The target is a ryanodine receptor Ryr domain-containing protein from Ectothiorhodospira shaposhnikovii.

Target sequence: MLDILGIARVAHETNRAYCRSLGDASQPSWRDTPGWQVDSAAKGVLAIRDGSVTKPEQSHENWLKEKEETGWKYGPEKDPDKKLHPCMVPFSKLPKEQQMKDHLFFAVVTTLLQKV

Starting antibody Fv, numbered sequentially along each chain: VH: EVQLQESGPSLVKPSQTLSLTCSVTGDSITSDGGSWIRKFPGNKLEYMGYITASGNTYYHPSLKSRISITRDTSKNQYYLQLNSVTTEDTATYYCARDRDDYWGQGTSVTVSS VL: DIVLTQSPATLSVTPGDSVSLSCRASQSIDIFVHWYQQKSHESPRLLIKYKSNSESGIPSRFSGSGSGTDFTLSINSVETEDFGMYFCQQSGTALLTFGGGTKLEIK

Here is the predicted structure of the unmutated complex.
Amino acid sequence: MLDILGIARVAHETNRAYCRSLGDASQPSWRDTPGWQVDSAAKGVLAIRDGSVTKPEQSHENWLKEKEETGWKYGPEKDPDKKLHPCMVPFSKLPKEQQMKDHLFFAVVTTLLQKV
Amino acid sequence: EVQLQESGPSLVKPSQTLSLTCSVTGDSITSDGGSWIRKFPGNKLEYMGYITASGNTYYHPSLKSRISITRDTSKNQYYLQLNSVTTEDTATYYCARDRDDYWGQGTSVTVSS
Amino acid sequence: DIVLTQSPATLSVTPGDSVSLSCRASQSIDIFVHWYQQKSHESPRLLIKYKSNSESGIPSRFSGSGSGTDFTLSINSVETEDFGMYFCQQSGTALLTFGGGTKLEIK
């Protein structure tokens, strides 16, 4: 029924709705989402389909590894010029609302990959 | 509507540095990535590199020692710098936005003594 | 680097013919292949993204297909405005690459 891009779209819009419920309207609609972000979401779906991600925490751990490899460090506020990001912490140390984004992505994607 | 316009010299001497500017209107360059692509005589296209919305850069391996892609978010511009050019760098240079498939018109650069 | 090999290099056809343009990747890129058209003195125009998804406003005679490493752009009943260069492009890795192109020309 849904292909990889359709699953990625549902996961994106779920995250967008969750963010709006917290007062954060910064995420674009799927139609207006930049290509790198569409690719990232689609690759996230494929990682779950192919079994390289089997728990929500692994999405954050993979993101963290990439950031560390490209020189990013923890900072209390995001600063791309200094490569500082507040989410550069272990998953268990993320704010609960950030942990929820990974749980939602995983739950939506695993549900939609299963046929009933 | 998003528009992109390349600007810079049309003629550069070998061993000099090619510097090009891409001016973007209609959207912020922090909302999407930007790319530099060139078209050689003979109609071959090459992604030279790109800068993501978050500021990370990626370069073609054959260019990595001589290319720099930067931006100024306050001027909404991308920049290309290509050092130590040769006649093989003669091409039409485009800037482009990734998601919305907006390309500049291209600027022709000849490298000749 | 992922190398994209397009064939044929040139395809000569009469308007009304149906054609297929090939793009082969040096390794699997799943759905992350995109097709561009470039006519003389114009910037490239995106036709198909993610293997088979047509951009808004693209005529239905253009379609994309394929799997894994082998991808095809099909043009059903070529029209005179379709002549020009066609490029495939991949986004399966962070370093984006183009194929060498296929020139579609009038016989």
């Amino acid at each position: 029924m849904l292909d990889i891009l359709g699953i990625a779209r549902v996961a994106h819009e779920t995250n967008r709705a969750y963010c709006r419920s917290l007062g954060d309207a910064s995420q674009p609609s799927w139609r207006d989402t930049p290509g790198w972000q569409v690719d990232s979401a689609a690759k996230g779906v494929l990682a779950i389909r192919d079994g390289s991600v089997t728990k929500p925490e692994q999405s954050h751990e993979n993101w963290l590894k990439e950031k560390e490899e490209t020189g990013w460090k923890y900072g209390p506020e995001k600063d791309p010029d200094k490569k500082l990001h507040p989410c550069m912490v272990p998953f268990s140390k993320l704010p609960k609302e950030q942990q929820m984004k990974d749980h939602l992505f995983f739950a939506v994607v695993t549900t939609l990959l299963q046929k009933v | 509507e998003v528009q992109l316009q390349e600007s810079g010299p049309s003629l550069v001497k070998p061993s000099q540095t090619l510097s090009l500017t891409c001016s973007v209107t209609g959207d912020s360059i922090t909302s999407d990535g930007g790319s530099w692509i060139r078209k050689f005589p003979g109609n071959k296209l090459e992604y030279m590199g790109y800068i993501t919305a978050s500021g990370n850069t990626y370069y073609h391996p054959s260019l990595k020692s001589r290319i720099s892609i930067t931006r100024d978010t306050s001027k909404n511009q991308y920049y290309l710098q290509l050092n130590s050019v040769t006649t093989e760098d003669t091409a039409t240079y485009y800037c482009a936005r990734d998601r919305d498939d907006y390309w500049g018109q291209g600027t022709s650069v000849t490298v000749s003594s | 680097d992922i190398v994209l090999t397009q064939s044929p290099a040139t395809l000569s056809v009469t308007p009304g013919d149906s054609v297929s343009l090939s793009c082969r990747a040096s390794q699997s890129i799943d759905i992350f292949v995109h097709w561009y058209q470039q006519k003389s003195h114009e910037s490239p125009r995106l036709l198909i993204k993610y293997k088979s998804n047509s951009e808004s406003g693209i005529p239905s005679r253009f379609s994309g297909s394929g799997s894994g490493t082998d991808f095809t752009l099909s043009i059903n009943s070529v029209e005179t405005e379709d002549f020009g260069m066609y490029f495939c492009q991949q986004s399966g890795t962070a370093l984006l690459t183009f194929g060498g192109g296929t020139k579609l020309e009038i016989k």

All structures and effects on binding described here are computed predictions, presumably reasonable but never measured.

## Round 1: Heavy-chain R99P

Heavy-chain Arg99, in CDR-H3, rests against target Thr33 and Pro34 and is replaced by proline. There is reason to expect that R99P weakens binding. The variant cannot be placed reliably on the target, perhaps because proline removes the long side chain and constrains the loop. The starting design remains the baseline.

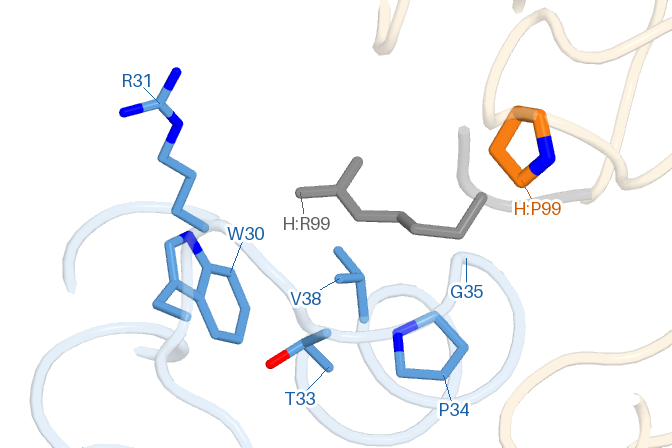
Heavy-chain R99P overlaid on the baseline pose, with the old side chain gray, the new one orange and target residues, including Thr33 and Pro34, blue. Dashes in these pictures mark polar contacts in a single prediction; the text follows the consensus of the predictions, so the two can differ.

## Round 2: Heavy-chain D98Y, light-chain Y50F

Heavy-chain Asp98 (CDR-H3) hydrogen-bonds to the backbone of target Trp36. Light-chain Tyr50 (CDR-L2) lies against target Leu5, Val38 and Asp39, hydrogen-bonding to the last. What D98Y and Y50F do together is greatly reduce predicted binding. No dependable pose emerges, and both are discarded. Each removes a hydrogen-bonding group, a carboxylate or a hydroxyl, so either could be responsible.

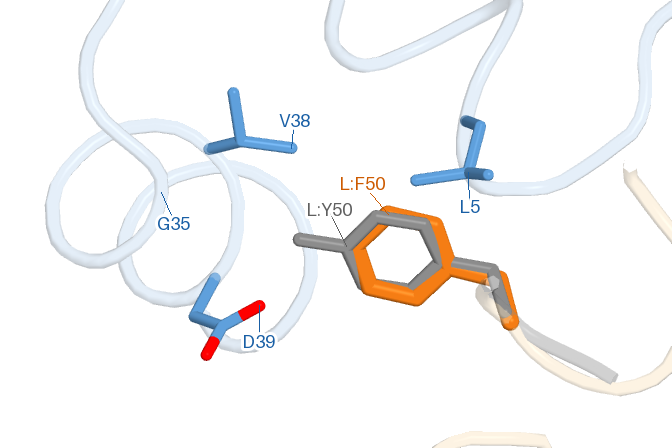
Light-chain Y50F overlaid on the baseline pose, beside target Leu5, Val38 and Asp39.

## Round 3: Heavy-chain N56D

Heavy-chain Asn56 (CDR-H2), which has no persistent contact with the target, becomes aspartate. Following N56D, the antibody is predicted to bind more strongly. Asp56 forms a salt bridge with target Lys67 and lies against target Trp72, to which it also hydrogen-bonds. Elsewhere, heavy-chain Arg99 loses contact with target Thr33. Since asparagine and aspartate are similar in size, the gain probably comes from placing a negative charge beside the lysine. This variant becomes the baseline.

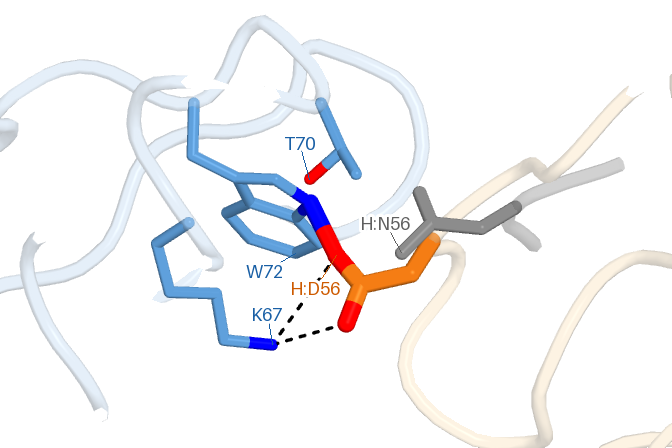
Heavy-chain N56D with target Lys67, Thr70 and Trp72.

## Round 4: Heavy-chain Y58N, light-chain G92E

Heavy-chain Tyr58 (CDR-H2) hydrogen-bonds to target Glu66 and leans on Thr70, while light-chain Gly92 (CDR-L3) only grazes target Lys43. Built from the baseline, the Y58N and G92E variant is predicted to be the weaker binder. Asn58 keeps no lasting contact, whereas Glu92 makes a backbone hydrogen bond to Lys43. Heavy-chain Arg99 gains contact with target Asp32 and Thr33, as does light-chain Ile31 with target Ile4. These additions may not offset the lost tyrosine, though the glutamate could carry its own cost. Neither substitution is kept.

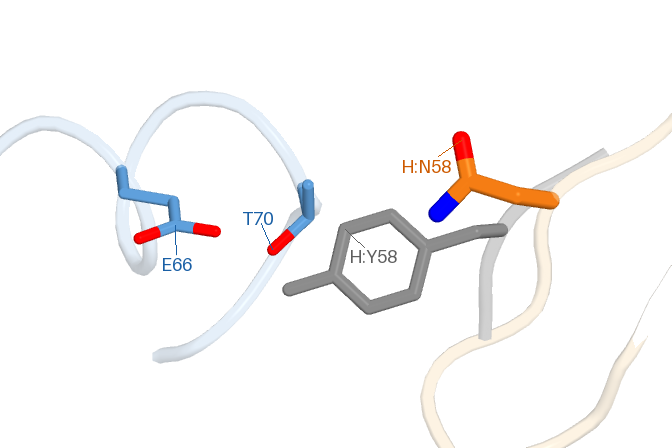
Heavy-chain Y58N with target Glu66 and Thr70.

## Round 5: Heavy-chain D56Y

Heavy-chain Asp56, which engages target Lys67 and Trp72, is exchanged for tyrosine. There is reason to expect that D56Y makes binding much weaker. The antibody's placement becomes uncertain. A bulky neutral ring cannot form the salt bridge and may crowd the site, which is consistent with charge mattering here. Asp56 stays.

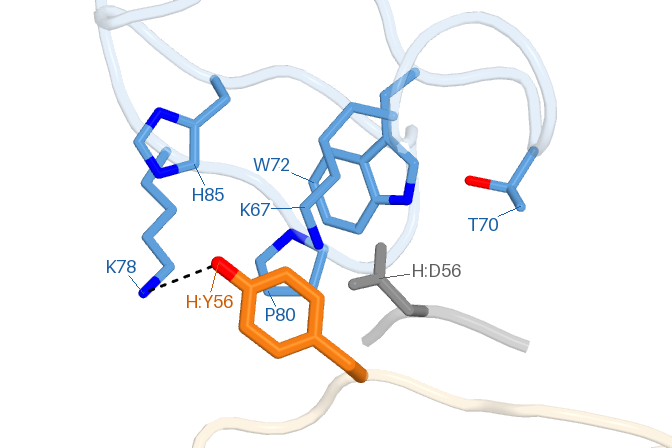
Heavy-chain D56Y among target residues including Lys67, Trp72 and Lys78.

## Round 6: Heavy-chain D32L and G33Y

In CDR-H1, heavy-chain Asp32 sits against target Pro34, and heavy-chain Gly33 scarcely reaches target Trp36. The expected effect of D32L with G33Y is to boost binding. Leu32 keeps the proline contact, and Tyr33 packs against Trp36. Heavy-chain Asp98 gains a hydrogen bond to the backbone of target Gly35, while heavy-chain Thr52 loses contact with Trp36. Leucine and tyrosine plausibly cover the target's nonpolar rings better, although their contributions cannot be separated. Both enter the baseline.

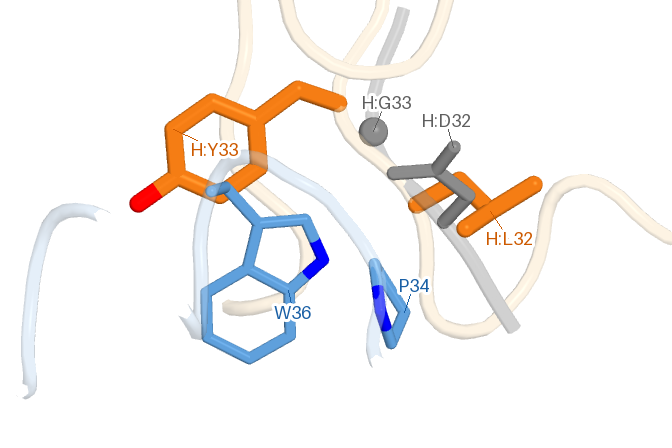
Heavy-chain D32L and G33Y with target Pro34 and Trp36.

## Round 7: Heavy-chain A53P, light-chain F32A

Heavy-chain Ala53 (CDR-H2) touches target Trp36, and light-chain Phe32 (CDR-L1) lies along a target helix at Asp39, Ala42, Lys43 and Leu46. Following A53P and F32A, modelled binding is far weaker, and no trustworthy complex is obtained. Alanine probably leaves the helix face uncovered, and proline may also distort CDR-H2. The baseline is unchanged.

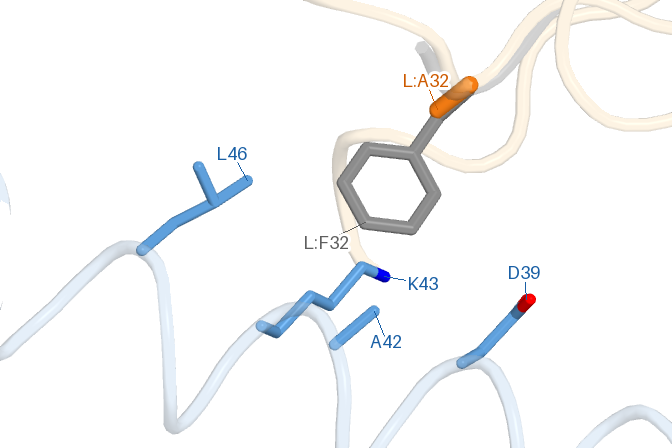
Light-chain F32A overlaid on the baseline pose, with target Asp39, Ala42, Lys43 and Leu46.

## Round 8: Light-chain I29V

Light-chain Ile29 (CDR-L1) has no stable contact with the target and is shortened to valine. The I29V variant is predicted to be neither appreciably stronger nor weaker than the baseline from which it is built. Val29 likewise stays clear of the target, which probably explains why this conservative change is tolerated. It is not carried forward.

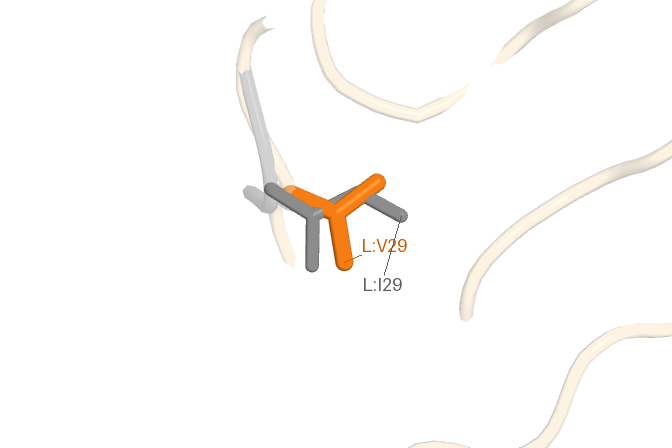
Light-chain I29V, with no target residue near enough to be drawn.

## Round 9: Heavy-chain S54R and D56N

In CDR-H2, heavy-chain Ser54 hydrogen-bonds to target Lys67, while heavy-chain Asp56 pairs with the same lysine and hydrogen-bonds to target Trp72. There is reason to expect that S54R with D56N weakens binding. Arg54 sits near the like charge of target Lys78, and Asn56 only brushes Lys67 and Trp72. Undoing the substitution from round 3 probably accounts for some of the loss, and repulsion may add to it. Both are set aside.

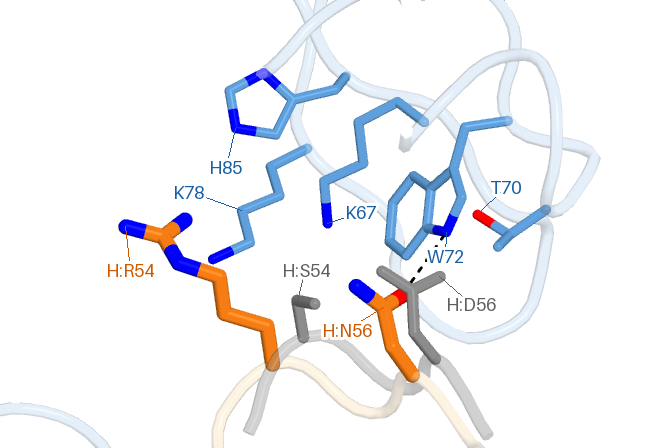
Heavy-chain S54R and D56N with target residues including Lys67, Trp72 and Lys78.

## Round 10: Heavy-chain D56A, light-chain I31V

Heavy-chain Asp56, the partner of target Lys67 and Trp72, is shortened along with light-chain Ile31 (CDR-L1), which rests on target Ile4 and Leu5. What D56A and I31V do is sharply reduce computed binding. Ala56 retains only a marginal contact with Trp72, and Val31 no longer holds against the target. The missing carboxylate fits the earlier results at that position, but lost hydrophobic packing may also contribute. Neither is adopted.

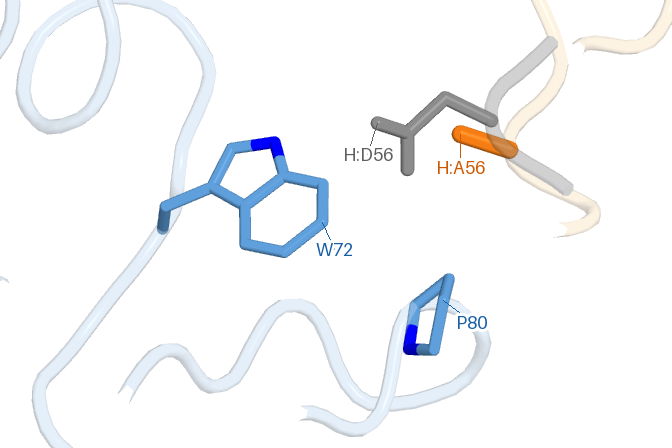
Heavy-chain D56A with target Trp72 and Pro80, the baseline antibody being overlaid on the new pose.

## Round 11: Light-chain F32D and S91D

Light-chain Phe32 covers the target helix from Asp39 to Leu46. Light-chain Ser91 (CDR-L3) hydrogen-bonds to target Asp39 and, through its backbone, to Lys43. Following F32D and S91D, the antibody is expected to bind far more weakly. Its position on the target is unresolved, but the new carboxylates would plausibly repel Asp39, and the aromatic packing is removed as well. The baseline stands.

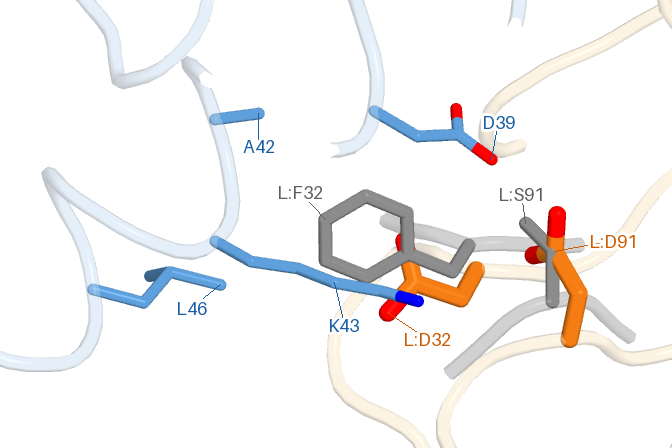
Light-chain F32D and S91D overlaid on the baseline pose, with target Asp39, Ala42, Lys43 and Leu46.

## Round 12: Heavy-chain S31W

Heavy-chain Ser31 (CDR-H1) hydrogen-bonds to target Trp36 through its own backbone. The S31W variant, built from the baseline, is predicted to bind about equally well. Trp31 preserves that bond, which needs no particular side chain, and adds packing against target Lys78. Contact with a flexible lysine may be worth little, and serine is retained.

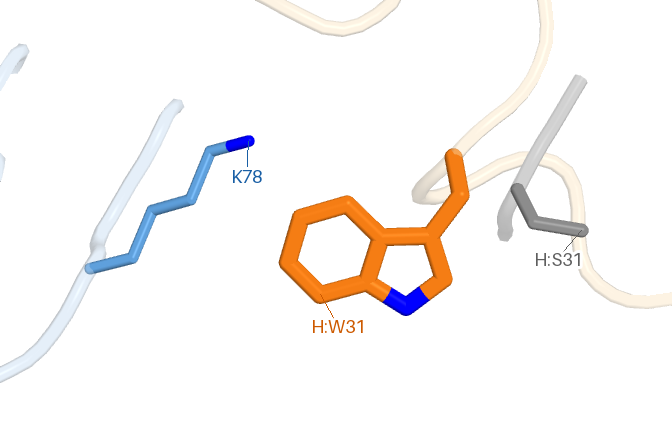
Heavy-chain S31W with target Lys78.

## Round 13: Light-chain D30E and S91N

Light-chain Asp30 (CDR-L1) touches target Leu46 and forms a salt bridge with Arg49, while light-chain Ser91 hydrogen-bonds to target Asp39 and Lys43. There is reason to expect that D30E with S91N strengthens binding. Glu30 and Asn91 keep the same partners, but Glu30 also approaches the like charge of target Asp50, and light-chain Phe32 loses contact with Asp39. These contacts do not explain the gain, although the longer side chains might reach their partners more comfortably. Both substitutions join the baseline.

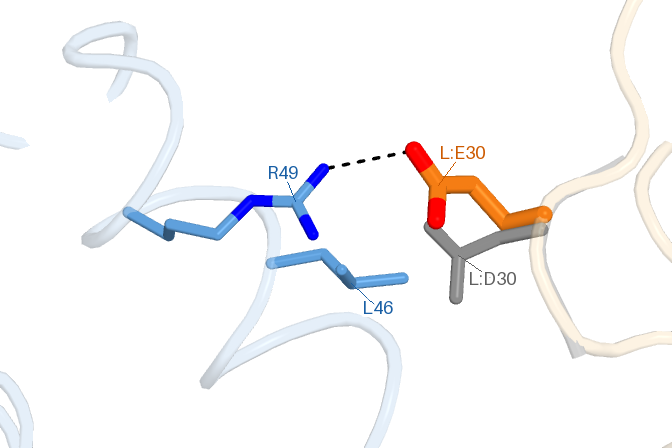
Light-chain D30E with target Leu46 and Arg49.

## Round 14: Heavy-chain Y33R, light-chain Y50E

Heavy-chain Tyr33 lies against target Trp36, and light-chain Tyr50 contacts target Leu5, Val38 and Asp39. The predicted effect of Y33R with Y50E is a large reduction in binding, and no reliable pose is found. Both substitutions put charges where aromatic rings meet nonpolar surface, and Glu50 may additionally repel Asp39. The tyrosines are kept.

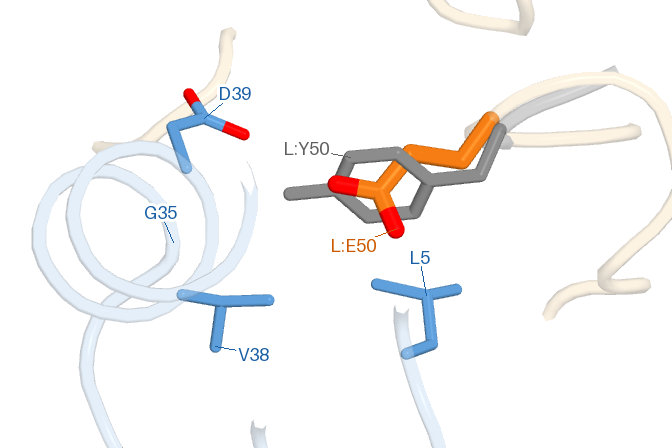
Light-chain Y50E overlaid on the baseline pose, beside target Leu5, Val38 and Asp39.

## Round 15: Heavy-chain S31R

Heavy-chain Ser31, with its backbone hydrogen bond to target Trp36, is changed to arginine. Following S31R, the antibody is expected to bind about as strongly as before. The bond persists, and light-chain Phe32 regains contact with target Asp39. As with tryptophan, the side chain seems to matter little where the backbone makes the interaction. The baseline keeps serine.

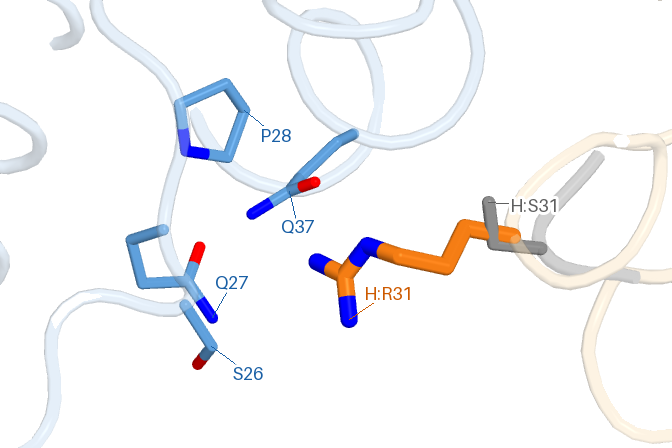
Heavy-chain S31R with target Ser26, Gln27, Pro28 and Gln37.

## Round 16: Heavy-chain A53W, light-chain E30F

Heavy-chain Ala53 touches target Trp36. Light-chain Glu30 rests on target Leu46 and pairs with Arg49, close to Asp50. Built from the baseline, the A53W and E30F variant is predicted to be much the weaker binder. Trp53 contacts target Trp36 and Lys78, while Phe30 keeps the Leu46 contact but forfeits the salt bridge. The lost charge pair, strain from the bulky tryptophan, or both may be responsible. Neither substitution is retained.

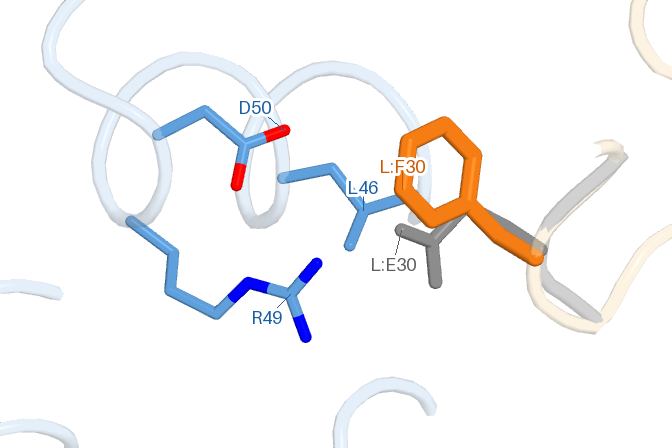
Light-chain E30F with target Leu46, Arg49 and Asp50.

## The resulting design

The best design overall is that of round 13, which carries heavy-chain D32L, G33Y and N56D with light-chain D30E and S91N. It is predicted to bind far more strongly than the starting antibody, and its interface is modelled with confidence.

Final sequence: VH: EVQLQESGPSLVKPSQTLSLTCSVTGDSITSLYGSWIRKFPGNKLEYMGYITASGDTYYHPSLKSRISITRDTSKNQYYLQLNSVTTEDTATYYCARDRDDYWGQGTSVTVSS VL: DIVLTQSPATLSVTPGDSVSLSCRASQSIEIFVHWYQQKSHESPRLLIKYKSNSESGIPSRFSGSGSGTDFTLSINSVETEDFGMYFCQQNGTALLTFGGGTKLEIK

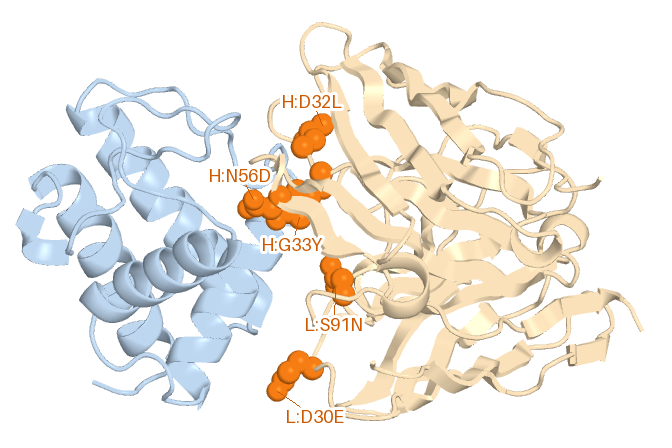
The final complex, with the target pale blue, the antibody pale orange and the side chains that differ from the start shown as orange spheres.

On the heavy chain, the predictions most clearly favor aspartate at position 56, where single substitutions show it outperforming asparagine and tyrosine. In the final model it forms salt bridges with target Lys67 and Lys83 and hydrogen-bonds to Trp72, supported by the small, polar heavy-chain Ser54. Target Pro34 and Trp36 appear to prefer nonpolar and aromatic cover, supplied by heavy-chain Leu32, Tyr33 and Ala53. Nearby, heavy-chain Asp98 hydrogen-bonds to the target backbone, and heavy-chain Arg99 pairs with target Asp39.

On the light chain, the predictions favor hydrophobic Ile31 and aromatic Phe32 and Tyr50 against the target helices, an acidic residue at position 30 facing target Arg49, and neutral hydrogen-bond donors at positions 50 and 91 facing target Asp39. These preferences rest on paired substitutions and are less certain individually.

Heavy-chain position 31 and light-chain position 29 tolerate the changes tried, with no predicted benefit. The predictions argue against positive charge near target Lys67 and Lys78, negative charge near target Asp39, proline in the contacting heavy-chain loops, smaller side chains on the hydrophobic patches, and trading a salt bridge for aromatic bulk.